Reading mutations in a nanobody against a DUF2171 protein

The target is a DUF2171 domain-containing protein from unclassified Bosea.

Target sequence: MQRAHGAIPTGTWAPDGPLPISGGLDGEQAMMFVEQIKEGQRVIGSDGGHVGTVDALSGQLIKLKKNDPESGGAHHYLDLALVVALDDDTIKLIVPAAEAKERWSEAAE

Starting nanobody, numbered sequentially along its chain: QVQLQESGGGLVQAGGSLRLSCAASGSSISFQSMGWYRQAPGKLRELVAAINKDGDTVYADSVKGRFTISRDNAKNTVYLQMNSLKAEDTAVYYCNANEFRGGLIPQYWGQGTQVTVSS

In silico complex, binder last:
């Protein structure tokens, strides 16, 4: 309605709604949100470039769908350490899309 | 319970410097990433800088070359060295940290610290 979840501007990231607020937590405690890595999330680099689409989470690796236009017909795997931000639709990586593709592995056996 | 405490904000003249610190306490969990966001009145919160456990960093284009993020994993503390400050850097700066637990990513936020750059 008011927000385009599939488009995250370069250099910006905001949670939905008027958040965070400290009213539900004591003043020194961190406000907490819990997000989930799930199938269908779009994976983008720090530059906003498209990397892939989440197929599944496998341990400490994100498995990307092989039928994503950027996958060349193969599953690719990215280390969870590369994730810097996410919401319901999108996972943002700490490195640019091209560098993420340099670091990903193909469907390993 | 995790607690994030920012410090180092304040009033500074344009061209000046500030160093923000954010200490995490109440947990021994090693965060996957820590970082700084900022929000000016009437604007969306934006990522300023982030650093992961492997030392990868990202910066907003508007701060590249002027700001430097670092972390001390032993102290669960992240720092933001802000040099050559401009009026447009005026905002509330929020510390952020995340961890991974069984496919979930708890994200923690501090209360924020005001940075005001006078011209």
């Amino acid at each position: 309605m008011q927000r385009a979840h599939g488009a995250i501007p370069t250099g910006t990231w905001a949670p939905d709604g008027p958040l965070p607020i400290s009213g539900g937590l004591d003043g020194e405690q961190a406000m907490m949100f819990v997000e989930q890595i799930k199938e269908g999330q779009r994976v983008i680099g720090s530059d906003g470039g498209h990397v892939g689409t989440v197929d599944a989470l496998s341990g400490q690796l994100i498995k990307l769908k092989k039928n994503d236009p950027e996958s060349g017909g193969a599953h690719h795997y990215l280390d969870l350490a590369l994730v810097v931000a996410l919401d319901d639709d999108t996972i943002k990586l700490i490195v640019p899309a091209a560098e993420a593709k340099e670091r990903w592995s193909e469907a390993a056996e | 319970q995790v607690q994030l405490q920012e410090s180092g904000g304040g009033l500074v003249q344009a061209g000046g410097s500030l160093r923000l610190s954010c200490a995490a306490s109440g947990s021994s969990i090693s965060f996957q990433s820590m970082g700084w966001y900022r929000q000016a009145p009437g604007k969306l919160r934006e990522l300023v800088a982030a650093i992961n456990k492997d030392g990868d960093t990202v910066y907003a284009d508007s701060v590249k070359g002027r700001f430097t993020i670092s972390r001390d994993n032993a102290k669960n503390t992240v720092y933001l060295q802000m040099n050559s400050l401009k009026a447009e850097d005026t905002a509330v700066y929020y510390c952020n940290a995340n961890e991974f637990r069984g496919g979930l990513i708890p994200q923690y936020w501090g209360q924020g610290t005001q940075v005001t750059v006078s011209s």

Every structure and outcome here comes from computation, and none from experiment.

Problem: Tell me if mutating the binder's Ile105 to Leu, in CDR3, compromises binding.

Solution: Yes, predicted binding is badly compromised. In the parent, meaning the best design so far, Ile105 forms a backbone hydrogen bond with target Glu35 and rests against target Ile37 and Leu86. With Leu, no reliable pose emerges. The contacts do not explain why so mild a mutation costs so much, and we keep the parent.

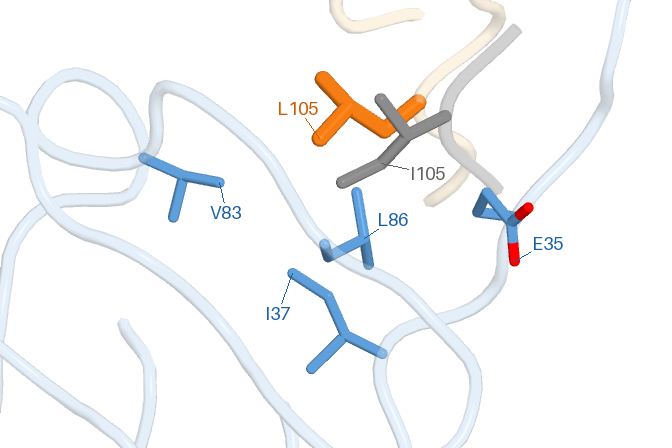
Ile105 to Leu, overlaid on the parent's pose, with the old side chain gray, the new one orange, and target Glu35, Ile37, Val83 and Leu86 blue. Here and below, any dashes link polar atoms that lie close in one sampled model; the text goes by what most predictions agree on, which may be fewer bonds.

Problem: Could Tyr108 to Phe, also in CDR3, boost the binder's affinity?

Solution: No, it is predicted to reduce binding sharply. Tyr108 lies against target Ala30 and Met32, whereas the Phe candidate cannot be placed with confidence. Only a hydroxyl is removed, and it has no evident hydrogen bond to the target, so the cause is unclear. The parent stays.

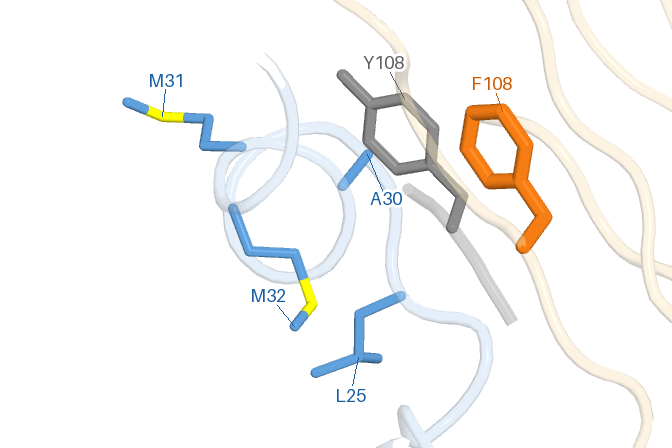
Tyr108 to Phe, near target Leu25, Ala30, Met31 and Met32.

Problem: Had the binder carried Ser33 to Gly in CDR1, would it hold the target more firmly?

Solution: No, far less firmly, by prediction. Ser33 only grazes target Val83 and Val84, yet Gly leaves no dependable pose. Perhaps serine helps shape the binder's own surface here. We discard the mutation.

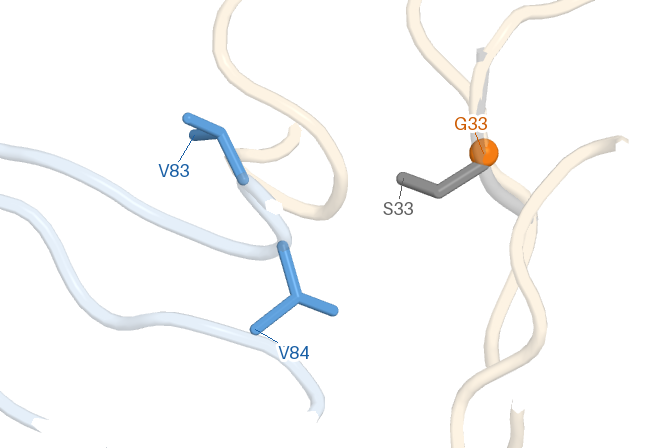
Ser33 to Gly, overlaid on the parent's pose beside target Val83 and Val84.

Problem: Tell me if Pro106 to Tyr, in the binder's CDR3, compromises binding.

Solution: It doesn't; it strengthens predicted binding. Pro106 touches target Met32, while Tyr keeps that contact and reaches Val34 too. These residues lie on the same face of a target strand, and a longer side chain plausibly covers more of their greasy surface. This candidate becomes the parent.

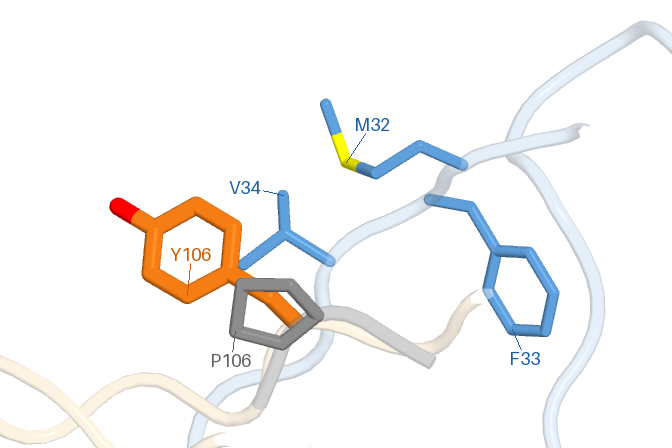
Pro106 to Tyr, beside target Met32, Phe33 and Val34.

Problem: Could Asn98 to Asp, in the binder's CDR3, boost affinity?

Solution: No, computed binding falls steeply. Asn98 brushes target Val84, but the candidate docks in another pose, with Asp98 against target Phe33. A charge is costly to bury beside nonpolar side chains, which may disfavor the original arrangement. We keep the parent.

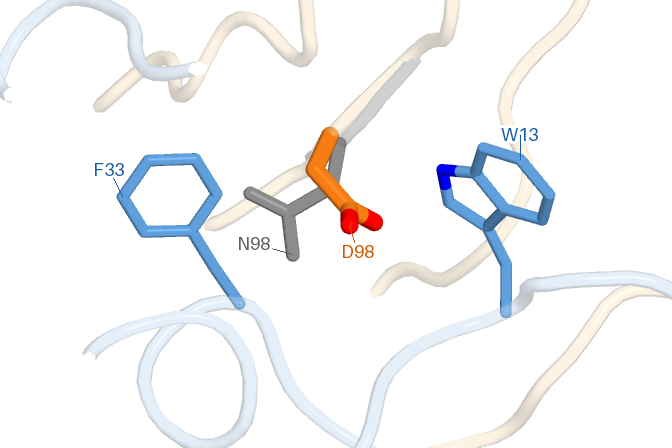
Asn98 to Asp, with the parent overlaid on the candidate's pose, near target Trp13 and Phe33.

Problem: With Ser33 to Arg in CDR1, would the binder hold on more firmly?

Solution: No, the predicted hold is much weaker. The light touch of Ser33 on target Val83 and Val84 gives way to an uncertain pose. A long, charged side chain may fit poorly there, though the result with Gly suggests that losing serine is itself costly. The parent stands.

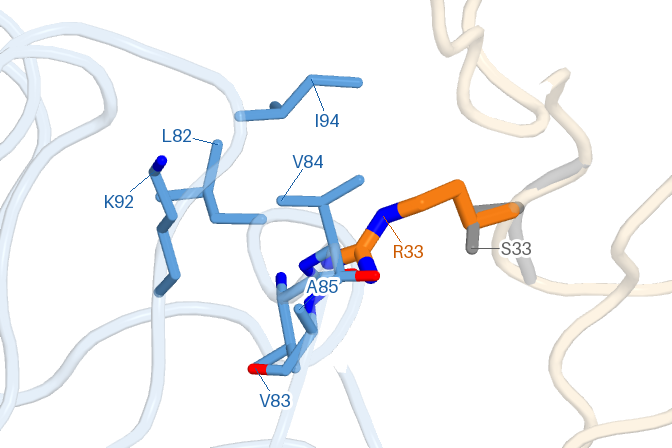
Ser33 to Arg, overlaid on the parent's pose near target Val83, Val84, Lys92 and Ile94.

Problem: Tell me if the binder's Asn98 to Leu compromises binding.

Solution: It doesn't; modelled binding improves. Where Asn only skims target Val84, Leu settles against both Val83 and Val84. Compare it with Asp, which is similar in shape but charged: this patch appears to reward a hydrocarbon side chain. Leu98 joins Tyr106 in the new parent.

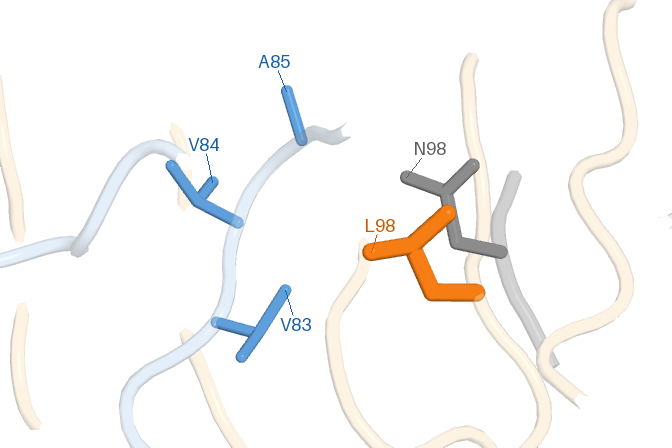
Asn98 to Leu, beside target Val83, Val84 and Ala85.

Problem: Could the binder's Ser33 to Trp boost affinity?

Solution: No, it is expected to reduce binding greatly. Ser33 again lies at the edge of target Val83 and Val84, and Trp yields no trustworthy pose. Smaller, charged and aromatic replacements have all fared badly, suggesting a need for serine's size or hydroxyl that its faint target contacts do not reveal. We retain serine.

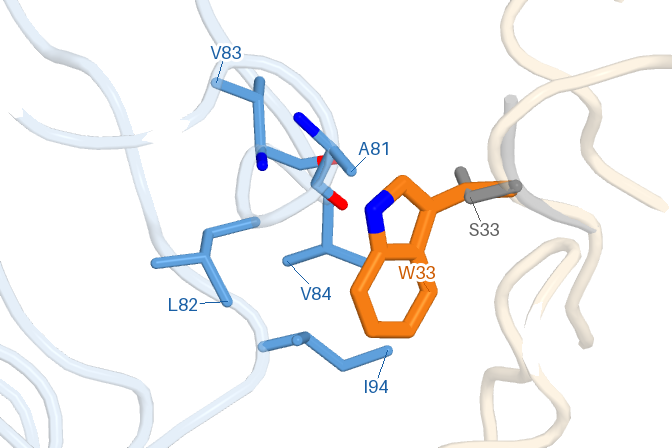
Ser33 to Trp, overlaid on the parent's pose near target Ala81, Val83, Val84 and Ile94.

Problem: Had the binder carried Val58 to Ile in CDR2, would its grip be firmer?

Solution: No, it is predicted to be about as firm as before. Val58 leans on target Ile94, and Ile keeps that contact while reaching target Ser46. An extra carbon against a small polar residue probably adds little. The parent is unchanged.

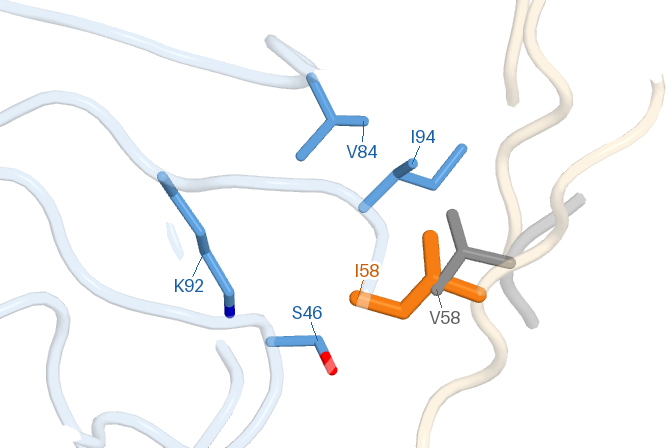
Val58 to Ile, near target Ser46, Val84, Lys92 and Ile94.

Problem: Tell me if Asp54 to Tyr, in the binder's CDR2, compromises binding.

Solution: It doesn't; predicted binding grows stronger. Asp54 scarcely meets target Ala81. Tyr lies against Ala81 and Asp79 of the target and hydrogen-bonds to the latter. The gain may come from fuller packing, from removing a negative charge near Asp79, or both. Elsewhere, binder Gln1, Val2 and Leu4 regain contacts with target Gln29 and Ala30 seen in the starting design. This candidate is our new parent.

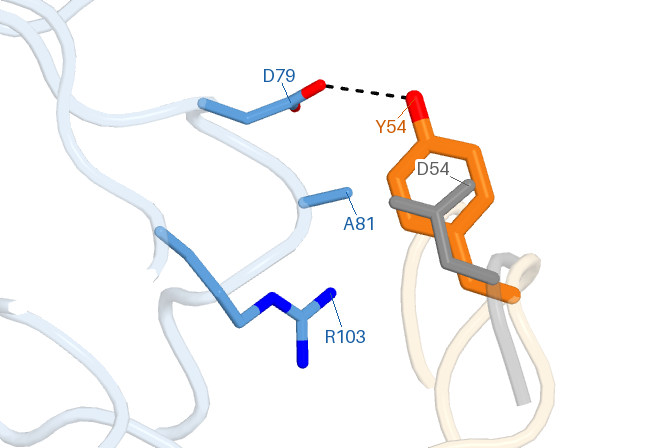
Asp54 to Tyr, near target Asp79, Ala81 and Arg103.

Problem: Could Asn52 to Ile, also in CDR2, boost the binder's affinity?

Solution: No, it is predicted to weaken binding severely. Asn52 hydrogen-bonds to the backbone of target Ala81 and touches target Ile94, while the Ile candidate finds no convincing pose. Its side chain cannot make that bond and may leave a backbone group buried without a partner. Asn stays.

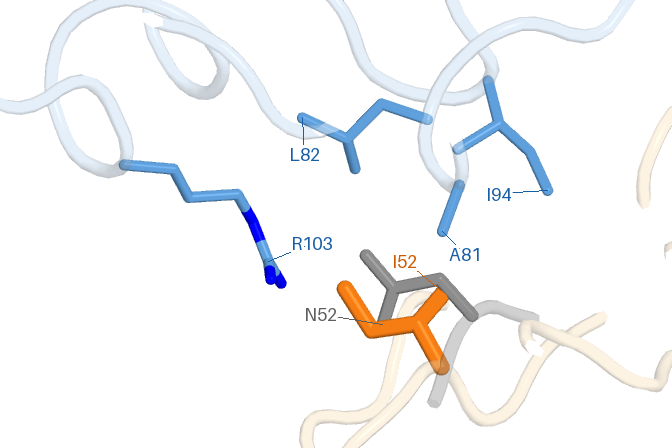
Asn52 to Ile, near target Ala81, Leu82, Ile94 and Arg103.

Problem: With Thr57 to Ile in CDR2, would the binder hold on more firmly?

Solution: No, about as firmly, by prediction. Both Thr and Ile make only glancing contact with target Ile94, so the added hydrophobic surface presumably goes unused. We keep the parent.

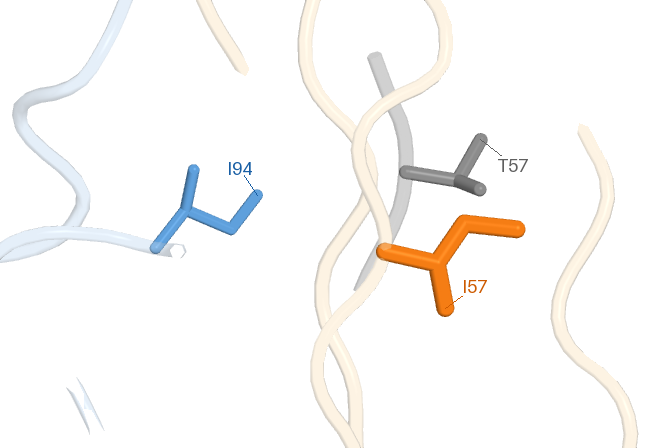
Thr57 to Ile, near target Ile94.

Problem: Tell me if Ile105 to Leu compromises binding in the present parent, which carries Tyr54, Leu98 and Tyr106.

Solution: No, predicted binding is essentially intact. Leu preserves the backbone hydrogen bond with target Glu35 and the contact with Leu86, but loses Ile37. Binder Tyr94 also comes to touch target Leu19. The same mutation was very costly in the starting design, so the improved interface may now absorb it, though we cannot credit any single earlier mutation. With no clear gain, Ile stays.

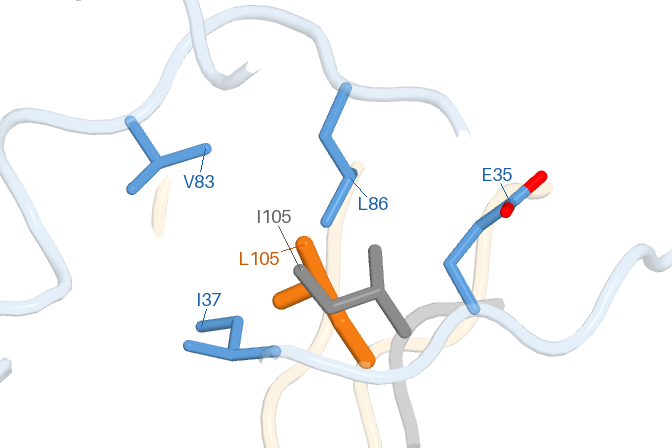
Ile105 to Leu, near target Glu35, Ile37, Val83 and Leu86.

Problem: Could Gly102 to Ser, in the binder's CDR3, boost affinity?

Solution: No, binding is expected to stay level. Neither residue has a lasting contact with the target, and the loop seems to accommodate a small side chain. The parent remains.

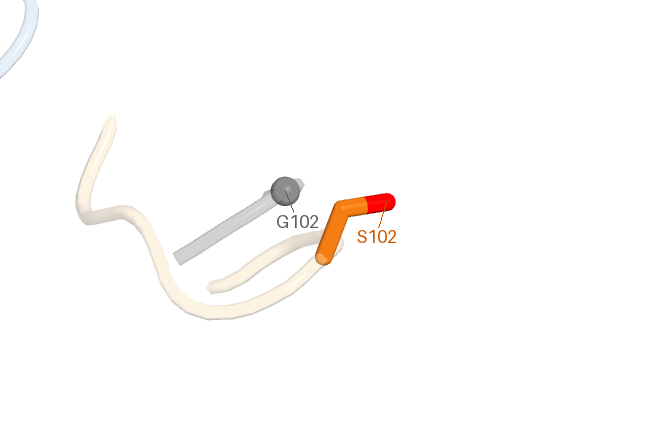
Gly102 to Ser, with no target residue close enough to draw.

Problem: Had the binder carried Tyr54 to Leu, would it hold the target more firmly?

Solution: No, the computed hold is much the same. Leu gives up the hydrogen bond and packing with target Asp79 but still rests on Ala81. That bond therefore looks dispensable, and what Tyr and Leu share, an uncharged side chain covering Ala81, better explains the advantage over Asp. We keep Tyr.

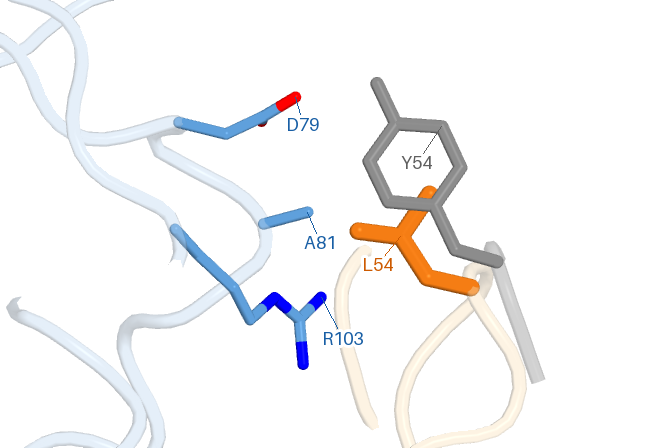
Tyr54 to Leu, near target Asp79, Ala81 and Arg103.

Problem: Tell me if the binder's Tyr106 to Leu compromises binding.

Solution: No, modelled binding holds about steady. Leu covers target Met32 and Val34 as Tyr does, suggesting that nonpolar reach matters more than an aromatic ring. New contacts of binder Arg45, Glu46 and Trp109 with target Ala14, Thr12 and Pro15, respectively, bring no net benefit. Tyr stays.

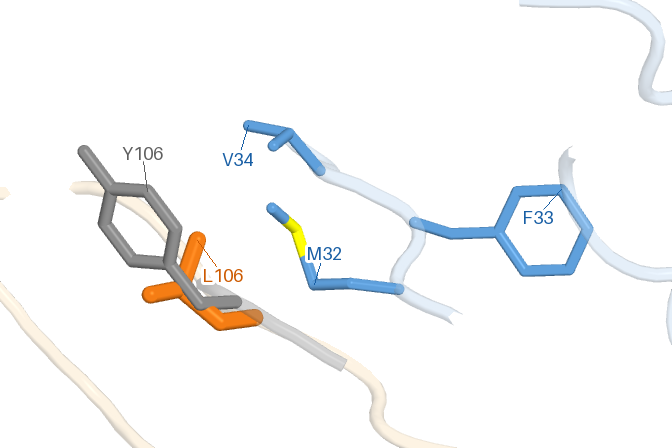
Tyr106 to Leu, beside target Met32, Phe33 and Val34.

The best design overall carries Asp54 to Tyr, Asn98 to Leu and Pro106 to Tyr. It is predicted to bind far better than the starting nanobody, with a confidently modelled interface.

Final sequence: QVQLQESGGGLVQAGGSLRLSCAASGSSISFQSMGWYRQAPGKLRELVAAINKYGDTVYADSVKGRFTISRDNAKNTVYLQMNSLKAEDTAVYYCNALEFRGGLIYQYWGQGTQVTVSS

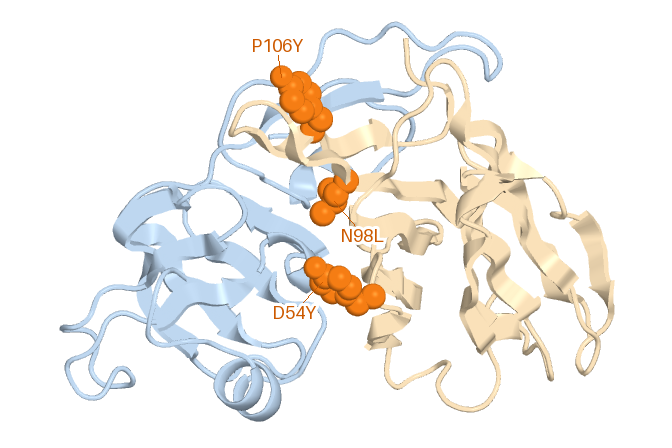
The final complex, with the target pale blue, the binder pale orange and the side chains that differ from the start as orange spheres.

What, then, does this target want? The predictions favor a binder that pairs with its exposed strand. Binder Ile105, Gln107 and Trp109 make backbone hydrogen bonds with target Glu35, Phe33 and Met31, and binder Val2 adds one with Ala30. Along that strand, the predictions favor Tyr or Leu at binder position 106 to cover target Met32 and Val34, Tyr rather than Phe at 108, and Ile as the safer residue at 105.

Beside the strand, the predictions favor nonpolar cover: Leu at binder position 98 on target Val83 and Val84, Tyr or Leu at 54 on Ala81, and Val or Ile at 58 on Ile94. They also favor keeping Asn52, with its bond to the target backbone, and Ser33, despite its faint contacts. Binder Phe100 on target Leu80, and the salt bridge from binder Asp56 to target Arg103, belong to the modelled interface but remain untested by mutation.

The predictions argue against Asp at binder positions 54 and 98, Ile at 52, and Gly, Arg or Trp at 33, while the mutations tried at 57 and 102 offer little. Added hydrophobic surface appears to help where it meets a nonpolar patch on the target and leaves the backbone's hydrogen bonds satisfied.